Target, an anti-sigma factor antagonist from Streptomycetaceae: MHTLSVAITRQHDTVVLHPRGDVDHDSAPALTGVLEELDQSWRSLAVDLSSVPFMDSAGLHALLSLERRCRDRGVPLTLTGVGEQPGRLLELVGLAEFFTVAG

Starting binder, a nanobody: QLQLQESGPGLVKPSETLSLTCTVSGGSVSSGGSLWGWIRQPPGKGLEWIGHIFGLEYTKYNPSLENRVTISVDTSKNQFSLKLSSVTAADTAVYYCARLGGIDVDHGHFNVDYRGQGTLVTVSS

Folding the sequences together gives this model.
């Protein structure tokens, strides 16, 4: 069973998080904890979910935590590459239109 | 051990609002990742999902009821609640509060992890 890895890339003022693996109860702290490693210079956050085949409700709560932290800083959060299973999870819990989702 | 208990009036007049509260014990309603929901069973019929709340504020409701349903959480009392407005005799049912778990994404179903014993609400003049 693979643990979650989170790569970080930077595109101008945007930090992009690249989780790879399932985002669930056991792995969610690795995703949310990444923000502790960033300086304060970024002006937006993107989370690329293209390598995330599965999320549970705890993983979804982790995404809400990231969005809350971005909102507290006055910067946007965008999700990209939302796969079929995570997308259906968002719809089922009522969050499909809550997140800004790009391409 | 997580336990859920419904409370509220058993009789509601037509056109009024049905109001139920679920008290959570053995766990916290604030627990991250939890879906707190309401289901009902009209007499002689199957279970019907009413709606749920996720993350203390993000709700989704059964489309057939959504104009009339509000689900909310009171973290200070460790409770969540249901309000169903403009009731008719068709809303007579046993109402259950639940913590929802496993998800059948293909059919939009939730498995019920924990459920109360249910409370009958009769809509009658």

The site is a largely helical surface where target Leu60, Leu64, Leu89, Leu92, Val93, Leu95 and Phe98 lie alongside polar Ser57, His61 and Arg88. The binder's CDR1 hydrogen-bonds to target Ser57. CDR2 lays its Phe54 and Tyr58 on the nonpolar patch around target Leu95, while CDR3 covers target Arg88, Leu89 and Leu92.

Numbering runs sequentially along each chain, without an antibody scheme. All structures and binding outcomes here come from computation, not experiment.

## Variant 1

Together, p.Gly33Ala and p.Asp106Phe are predicted to boost binding over the starting design. Ala33 keeps the backbone hydrogen bond to target Ser57 and adds contact with target Ala58. Position 106 trades its salt bridge with target Arg88 for packing against that residue. This variant becomes the incumbent, the best design so far.

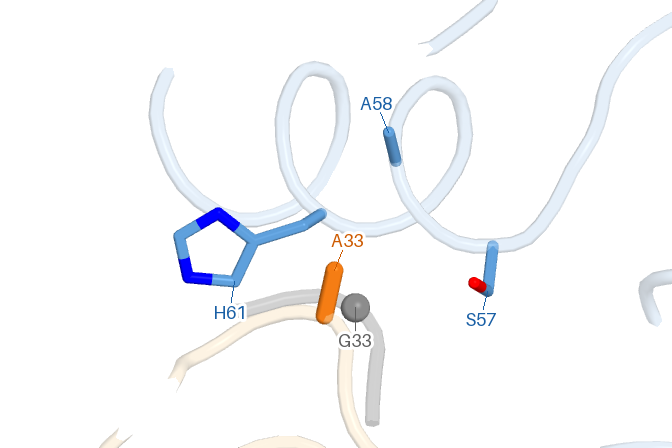
The p.Gly33Ala substitution beside target Ser57, Ala58 and His61; close-ups show old side chains gray, new ones orange and target residues blue. In every panel, a dashed line is a polar contact in that particular model; the text counts only contacts that most of the models share.

## Variant 2

With p.Phe54Leu and p.Phe106Glu, computed binding goes down sharply. The incumbent's Phe54 touches target Leu60, Val93 and Leu95, among others, and its Phe106 lies against target Arg88. Losing these rings may be costly, but the variant cannot be placed reliably enough to tell.

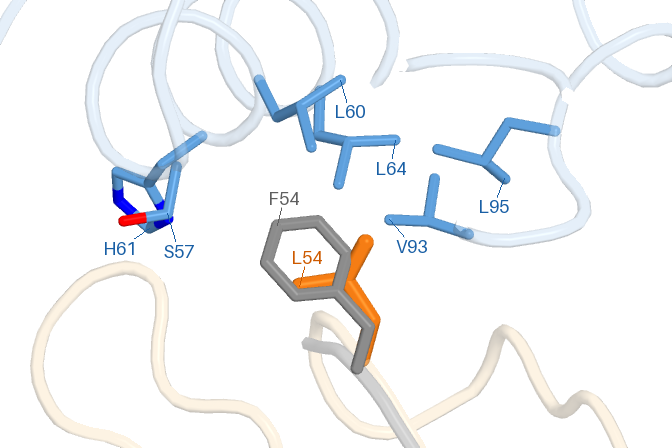
The p.Phe54Leu substitution with target Leu60, Val93 and Leu95.

## Variant 3

Combining p.Gly55Glu and p.Tyr58Phe is predicted to stabilize the complex. Where glycine had no lasting contact, Glu55 hydrogen-bonds to target His61 and rests against target Leu64. Phe58 sheds a hydroxyl but keeps its nonpolar neighbors, target Leu64, Leu95 and Phe98. Either substitution could be responsible, and both are kept.

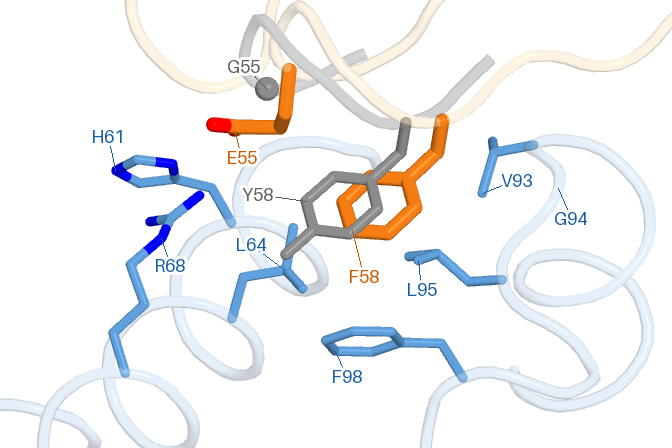
The p.Gly55Glu and p.Tyr58Phe substitutions with target His61, Leu64, Leu95 and Phe98.

## Variant 4

The pair p.Gly32Pro and p.Gly102Ile brings a predicted gain. Pro32 settles against target His61, which glycine only grazed. Ile102 reaches target Leu89 and Leu92, while binder Ile103 leaves the former. Extra nonpolar surface and stiffer loops may both help. The pair carries forward.

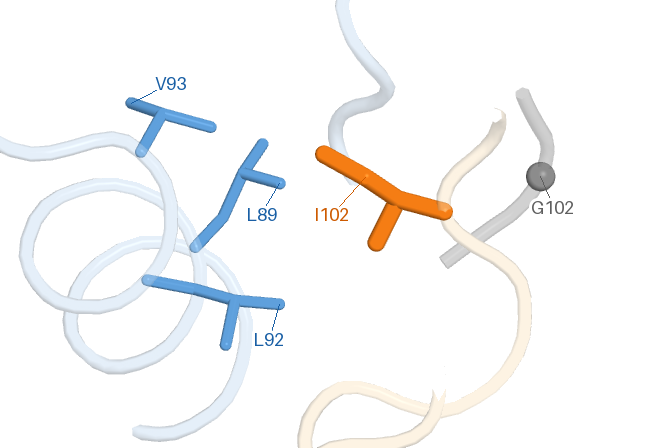
The p.Gly102Ile substitution with target Leu89, Leu92 and Val93.

## Variant 5

A variant carrying p.Ser34Gln, p.Glu57Arg, p.Asn111Glu and p.Val112Pro is predicted to bind more tightly. Arg57 just brushes target Phe98, and the others make no sustained contact, so direct interactions explain little. Elsewhere, binder Ala33 recovers a backbone hydrogen bond to target Ser57 lost in variant 3. All four join the incumbent.

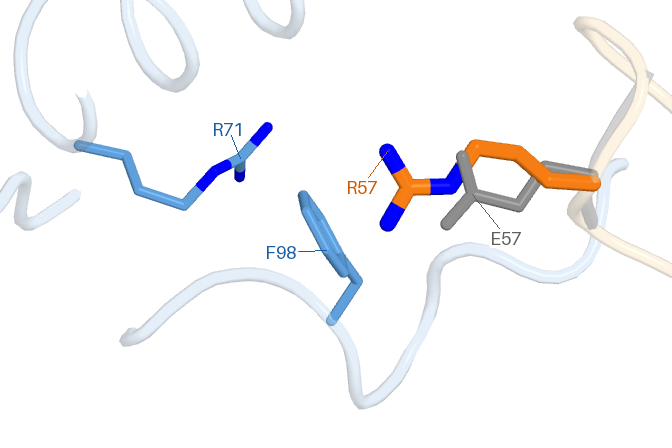
The p.Glu57Arg substitution with target Arg71 and Phe98.

## Variant 6

Introducing p.Leu35Ile and p.Glu55Gln is predicted to diminish binding. Leu35 rests on target Val93, which Ile35 hardly reaches. Gln55 preserves glutamate's contacts, including the hydrogen bond to target His61. Looser packing at 35 is a plausible cause, though the lost charge could also matter. Neither is kept.

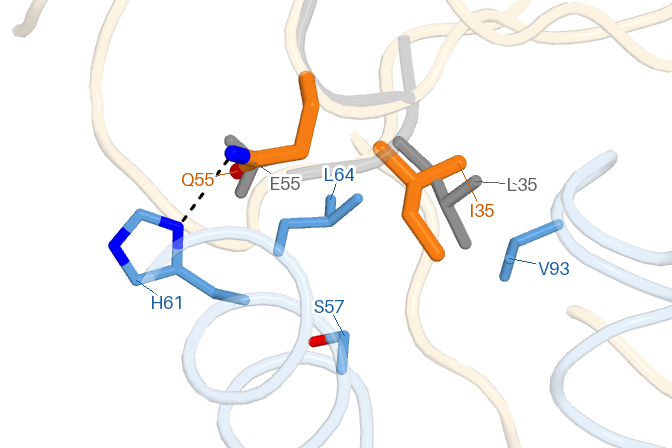
The p.Leu35Ile and p.Glu55Gln substitutions with target His61, Leu64 and Val93.

## Variant 7

Pairing p.Leu35Gly with p.Phe54Trp gives a large predicted loss. Gly35 has no side chain to offer target Val93, and Trp54, despite its size, loses target Leu60. The larger ring may fit this patch poorly. The incumbent stays.

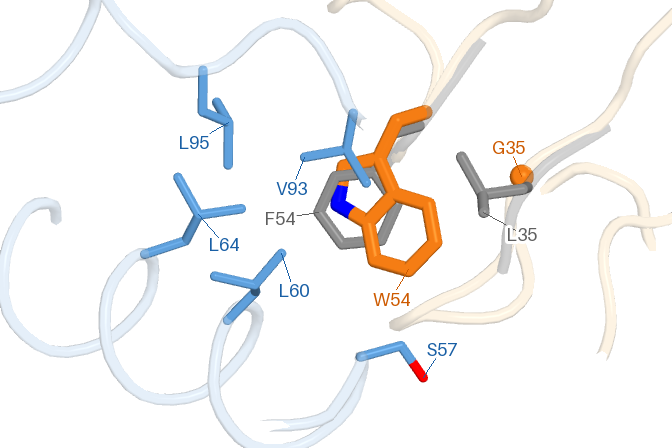
The p.Leu35Gly and p.Phe54Trp substitutions with target Leu60, Val93 and Leu95.

## Variant 8

After p.Gly101Arg and p.Phe110Val, computed binding goes up. Arg101, like the glycine, finds no consistent partner on the target. The smaller Val110 still touches target Leu92, and binder Ile102 regains contact with that leucine, perhaps because it has more room. Both substitutions are retained.

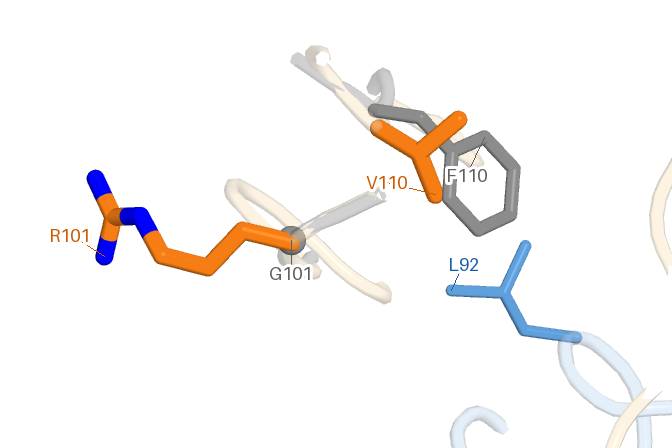
The p.Gly101Arg and p.Phe110Val substitutions with target Leu92.

## Variant 9

The reversions p.Pro32Gly, p.Ala33Gly and p.Phe106Asp, plus p.Pro112Ile, are predicted to destabilize the complex greatly. The glycines give up packing on target His61 and Ser57. The incumbent's Phe106 now spans target Glu84, Gln85 and Arg88, with a backbone hydrogen bond to the arginine, whereas Asp106 offers only a salt bridge. Charge pairing apparently cannot offset the combined losses, and the set is dropped.

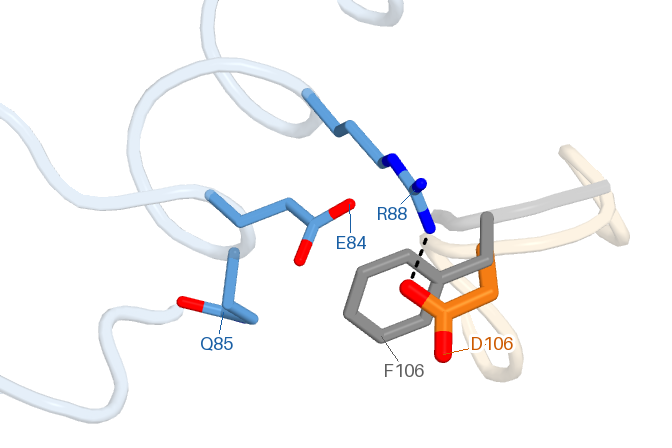
The p.Phe106Asp substitution with target Glu84, Gln85 and Arg88.

## Variant 10

With p.Phe54Ile and p.Phe106Leu, the nanobody is predicted to bind more weakly than the incumbent. Ile54 holds target Val93 but loses target Ser57, Leu60 and Leu95. Leu106 keeps the contacts of the ring it replaces, making position 54 the likelier cause.

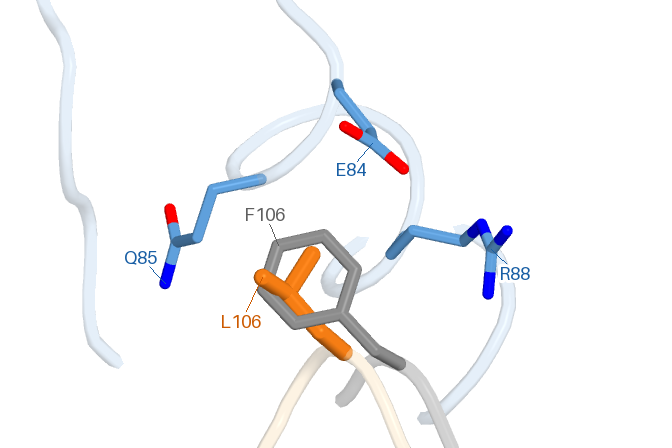
The p.Phe106Leu substitution with target Glu84, Gln85 and Arg88.

## Variant 11

The substitutions p.Phe58Glu and p.Ile102Phe are predicted to diminish binding severely. Glu58 loses target Leu64 and Phe98 and puts a charge beside target Leu95, probably a poor match. Phe102 gains target Leu89 and Val93, but binder Leu35 and Val110 lose their packing, which suggests crowding. Neither carries forward.

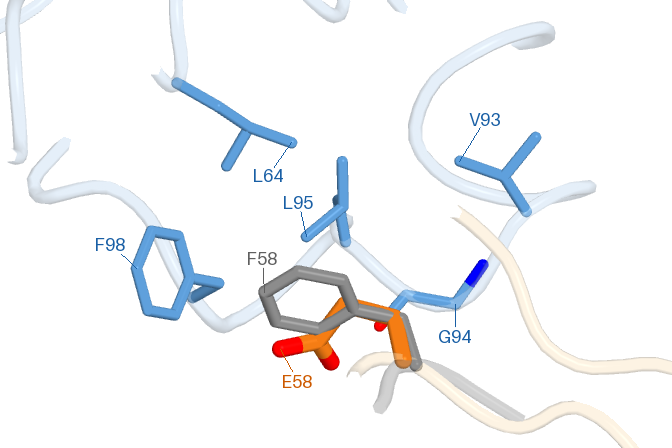
The p.Phe58Glu substitution with target Leu64, Leu95 and Phe98.

## Variant 12

For p.Val105Met with p.Phe106Tyr, the result is a predicted loss against the incumbent. Met105 keeps target Gln85 and Leu89 but lets go of target Arg88. Tyr106 retains the backbone hydrogen bond without phenylalanine's packing. Thinner coverage around the arginine may account for the decline.

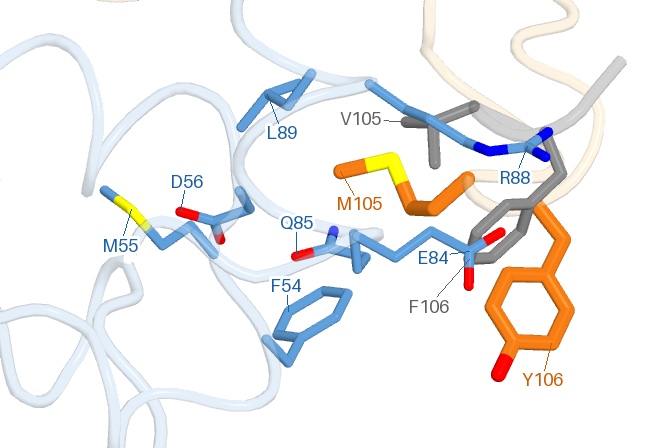
The p.Val105Met and p.Phe106Tyr substitutions with target Gln85, Arg88 and Leu89.

## Variant 13

When p.Phe54Val accompanies p.Glu55Leu, computed binding falls far below the incumbent's. Val54 reaches only target Leu95. Leu55 finds target Leu64, Leu95 and Phe98 but forfeits the hydrogen bond to target His61. Its new nonpolar contacts seem unable to replace the missing ring and polar bond.

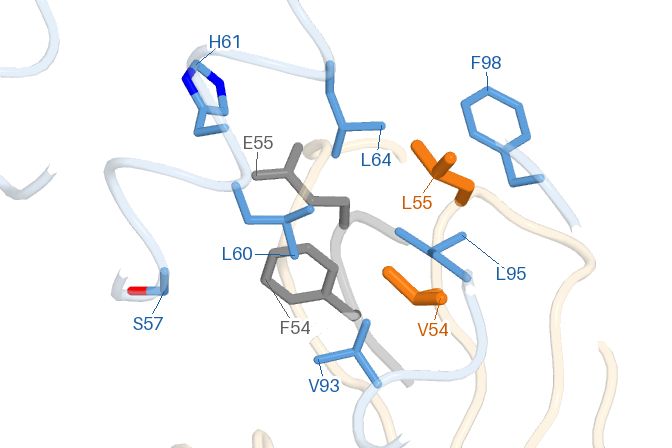
The p.Phe54Val and p.Glu55Leu substitutions with target His61, Leu64, Leu95 and Phe98.

## Variant 14

Together, p.Ala33Thr, p.Lys60Leu, p.Val105Met and p.Phe106Tyr produce a steep predicted loss. Hydrogen bonds vanish from binder positions 33, 60 and 106 to target Ser57, Glu91 and Arg88, respectively. Leu60 now touches target Leu92 and Gly94, and Met105 reaches the target's own Phe54, but these additions appear insufficient. The incumbent stands.

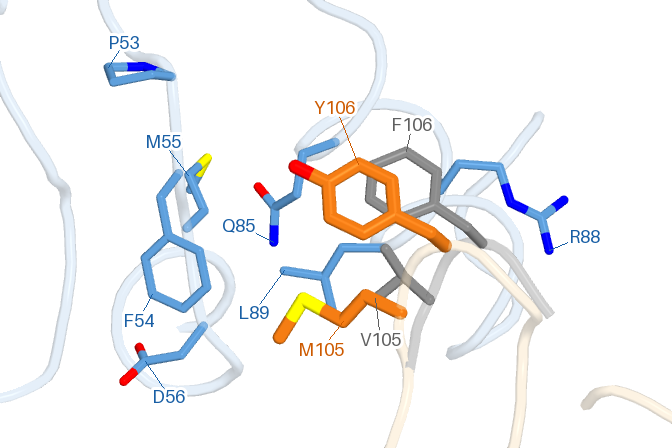
The p.Val105Met and p.Phe106Tyr substitutions with target Phe54, Gln85, Arg88 and Leu89.

## Variant 15

A variant with p.Phe58Leu and p.Phe106Glu is predicted to bind much more weakly than the incumbent. Leu58 keeps the same target partners with a smaller side chain. Glu106 exchanges packing and a backbone hydrogen bond for a salt bridge to target Arg88, again suggesting that an acid is a poor trade here.

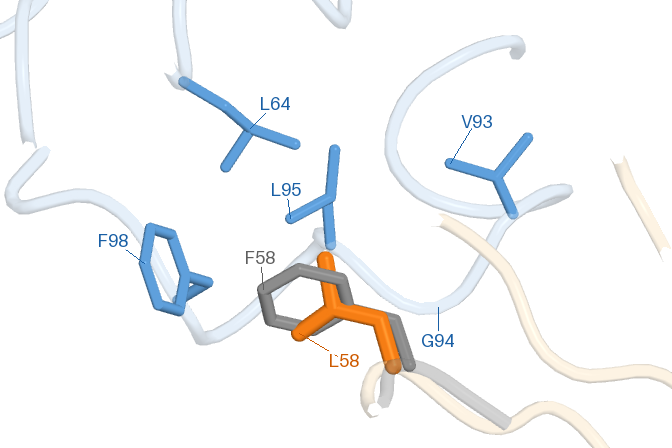
The p.Phe58Leu substitution with target Leu64, Leu95 and Phe98.

## Variant 16

With p.Lys60His and p.Phe106Tyr, computed binding is essentially unchanged. His60 touches target Leu92 instead of hydrogen-bonding to the backbone of target Glu91. Tyr106 loses its backbone hydrogen bond but this time covers target Glu84, Gln85 and Arg88, so tyrosine may be tolerable when that packing survives. The incumbent remains.

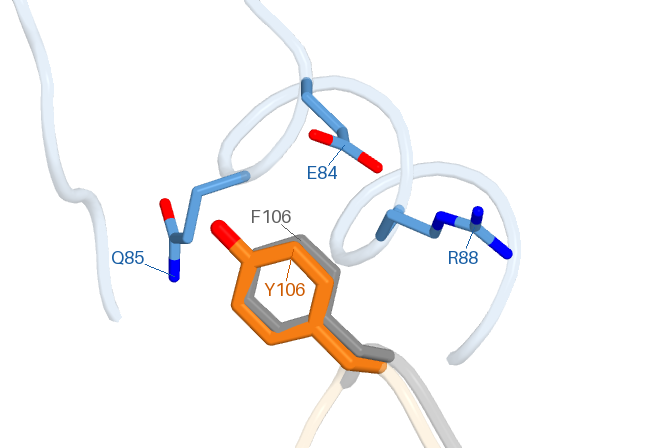
The p.Phe106Tyr substitution with target Glu84, Gln85 and Arg88.

## The resulting design

Variant 8 is the overall best, predicted to bind far more tightly than the start: QLQLQESGPGLVKPSETLSLTCTVSGGSVSSPAQLWGWIRQPPGKGLEWIGHIFELRFTKYNPSLENRVTISVDTSKNQFSLKLSSVTAADTAVYYCARLRIIDVFHGHVEPDYRGQGTLVTVSS

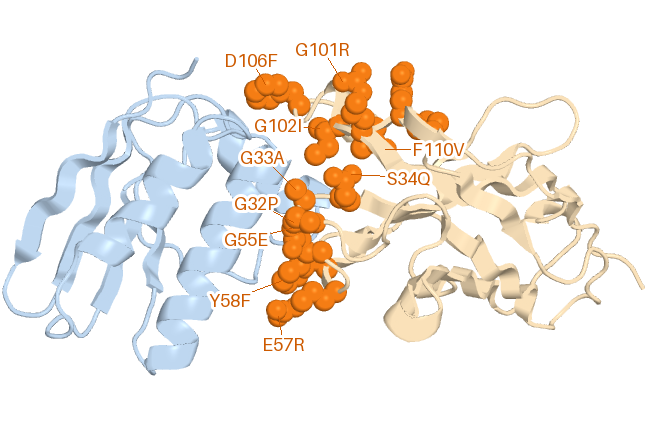
The final complex, with the target pale blue, the binder pale orange and side chains that differ from the start as orange spheres.

Substitutions always come in groups here, so preferences at single positions are inferences. In CDR2, the predictions favor phenylalanine at 54 and 58 over the patch around target Leu95, with Glu55 hydrogen-bonding to target His61. In CDR1, they favor compact Pro32 and Ala33 against target His61 and Ser57, and Leu35 on target Val93. In CDR3, they favor aliphatic Ile102 and Val110 around target Leu92, with Val105 and Phe106 covering target Gln85 and Arg88.

The predictions argue against shrinking or enlarging binder Phe54, removing the ring at 58, cutting CDR1's packing residues back to glycine, or pairing Met105 with Tyr106. They also disfavor an acid at 106: despite its positive charge, target Arg88 appears better served by a broad side chain lying against it than by a salt bridge.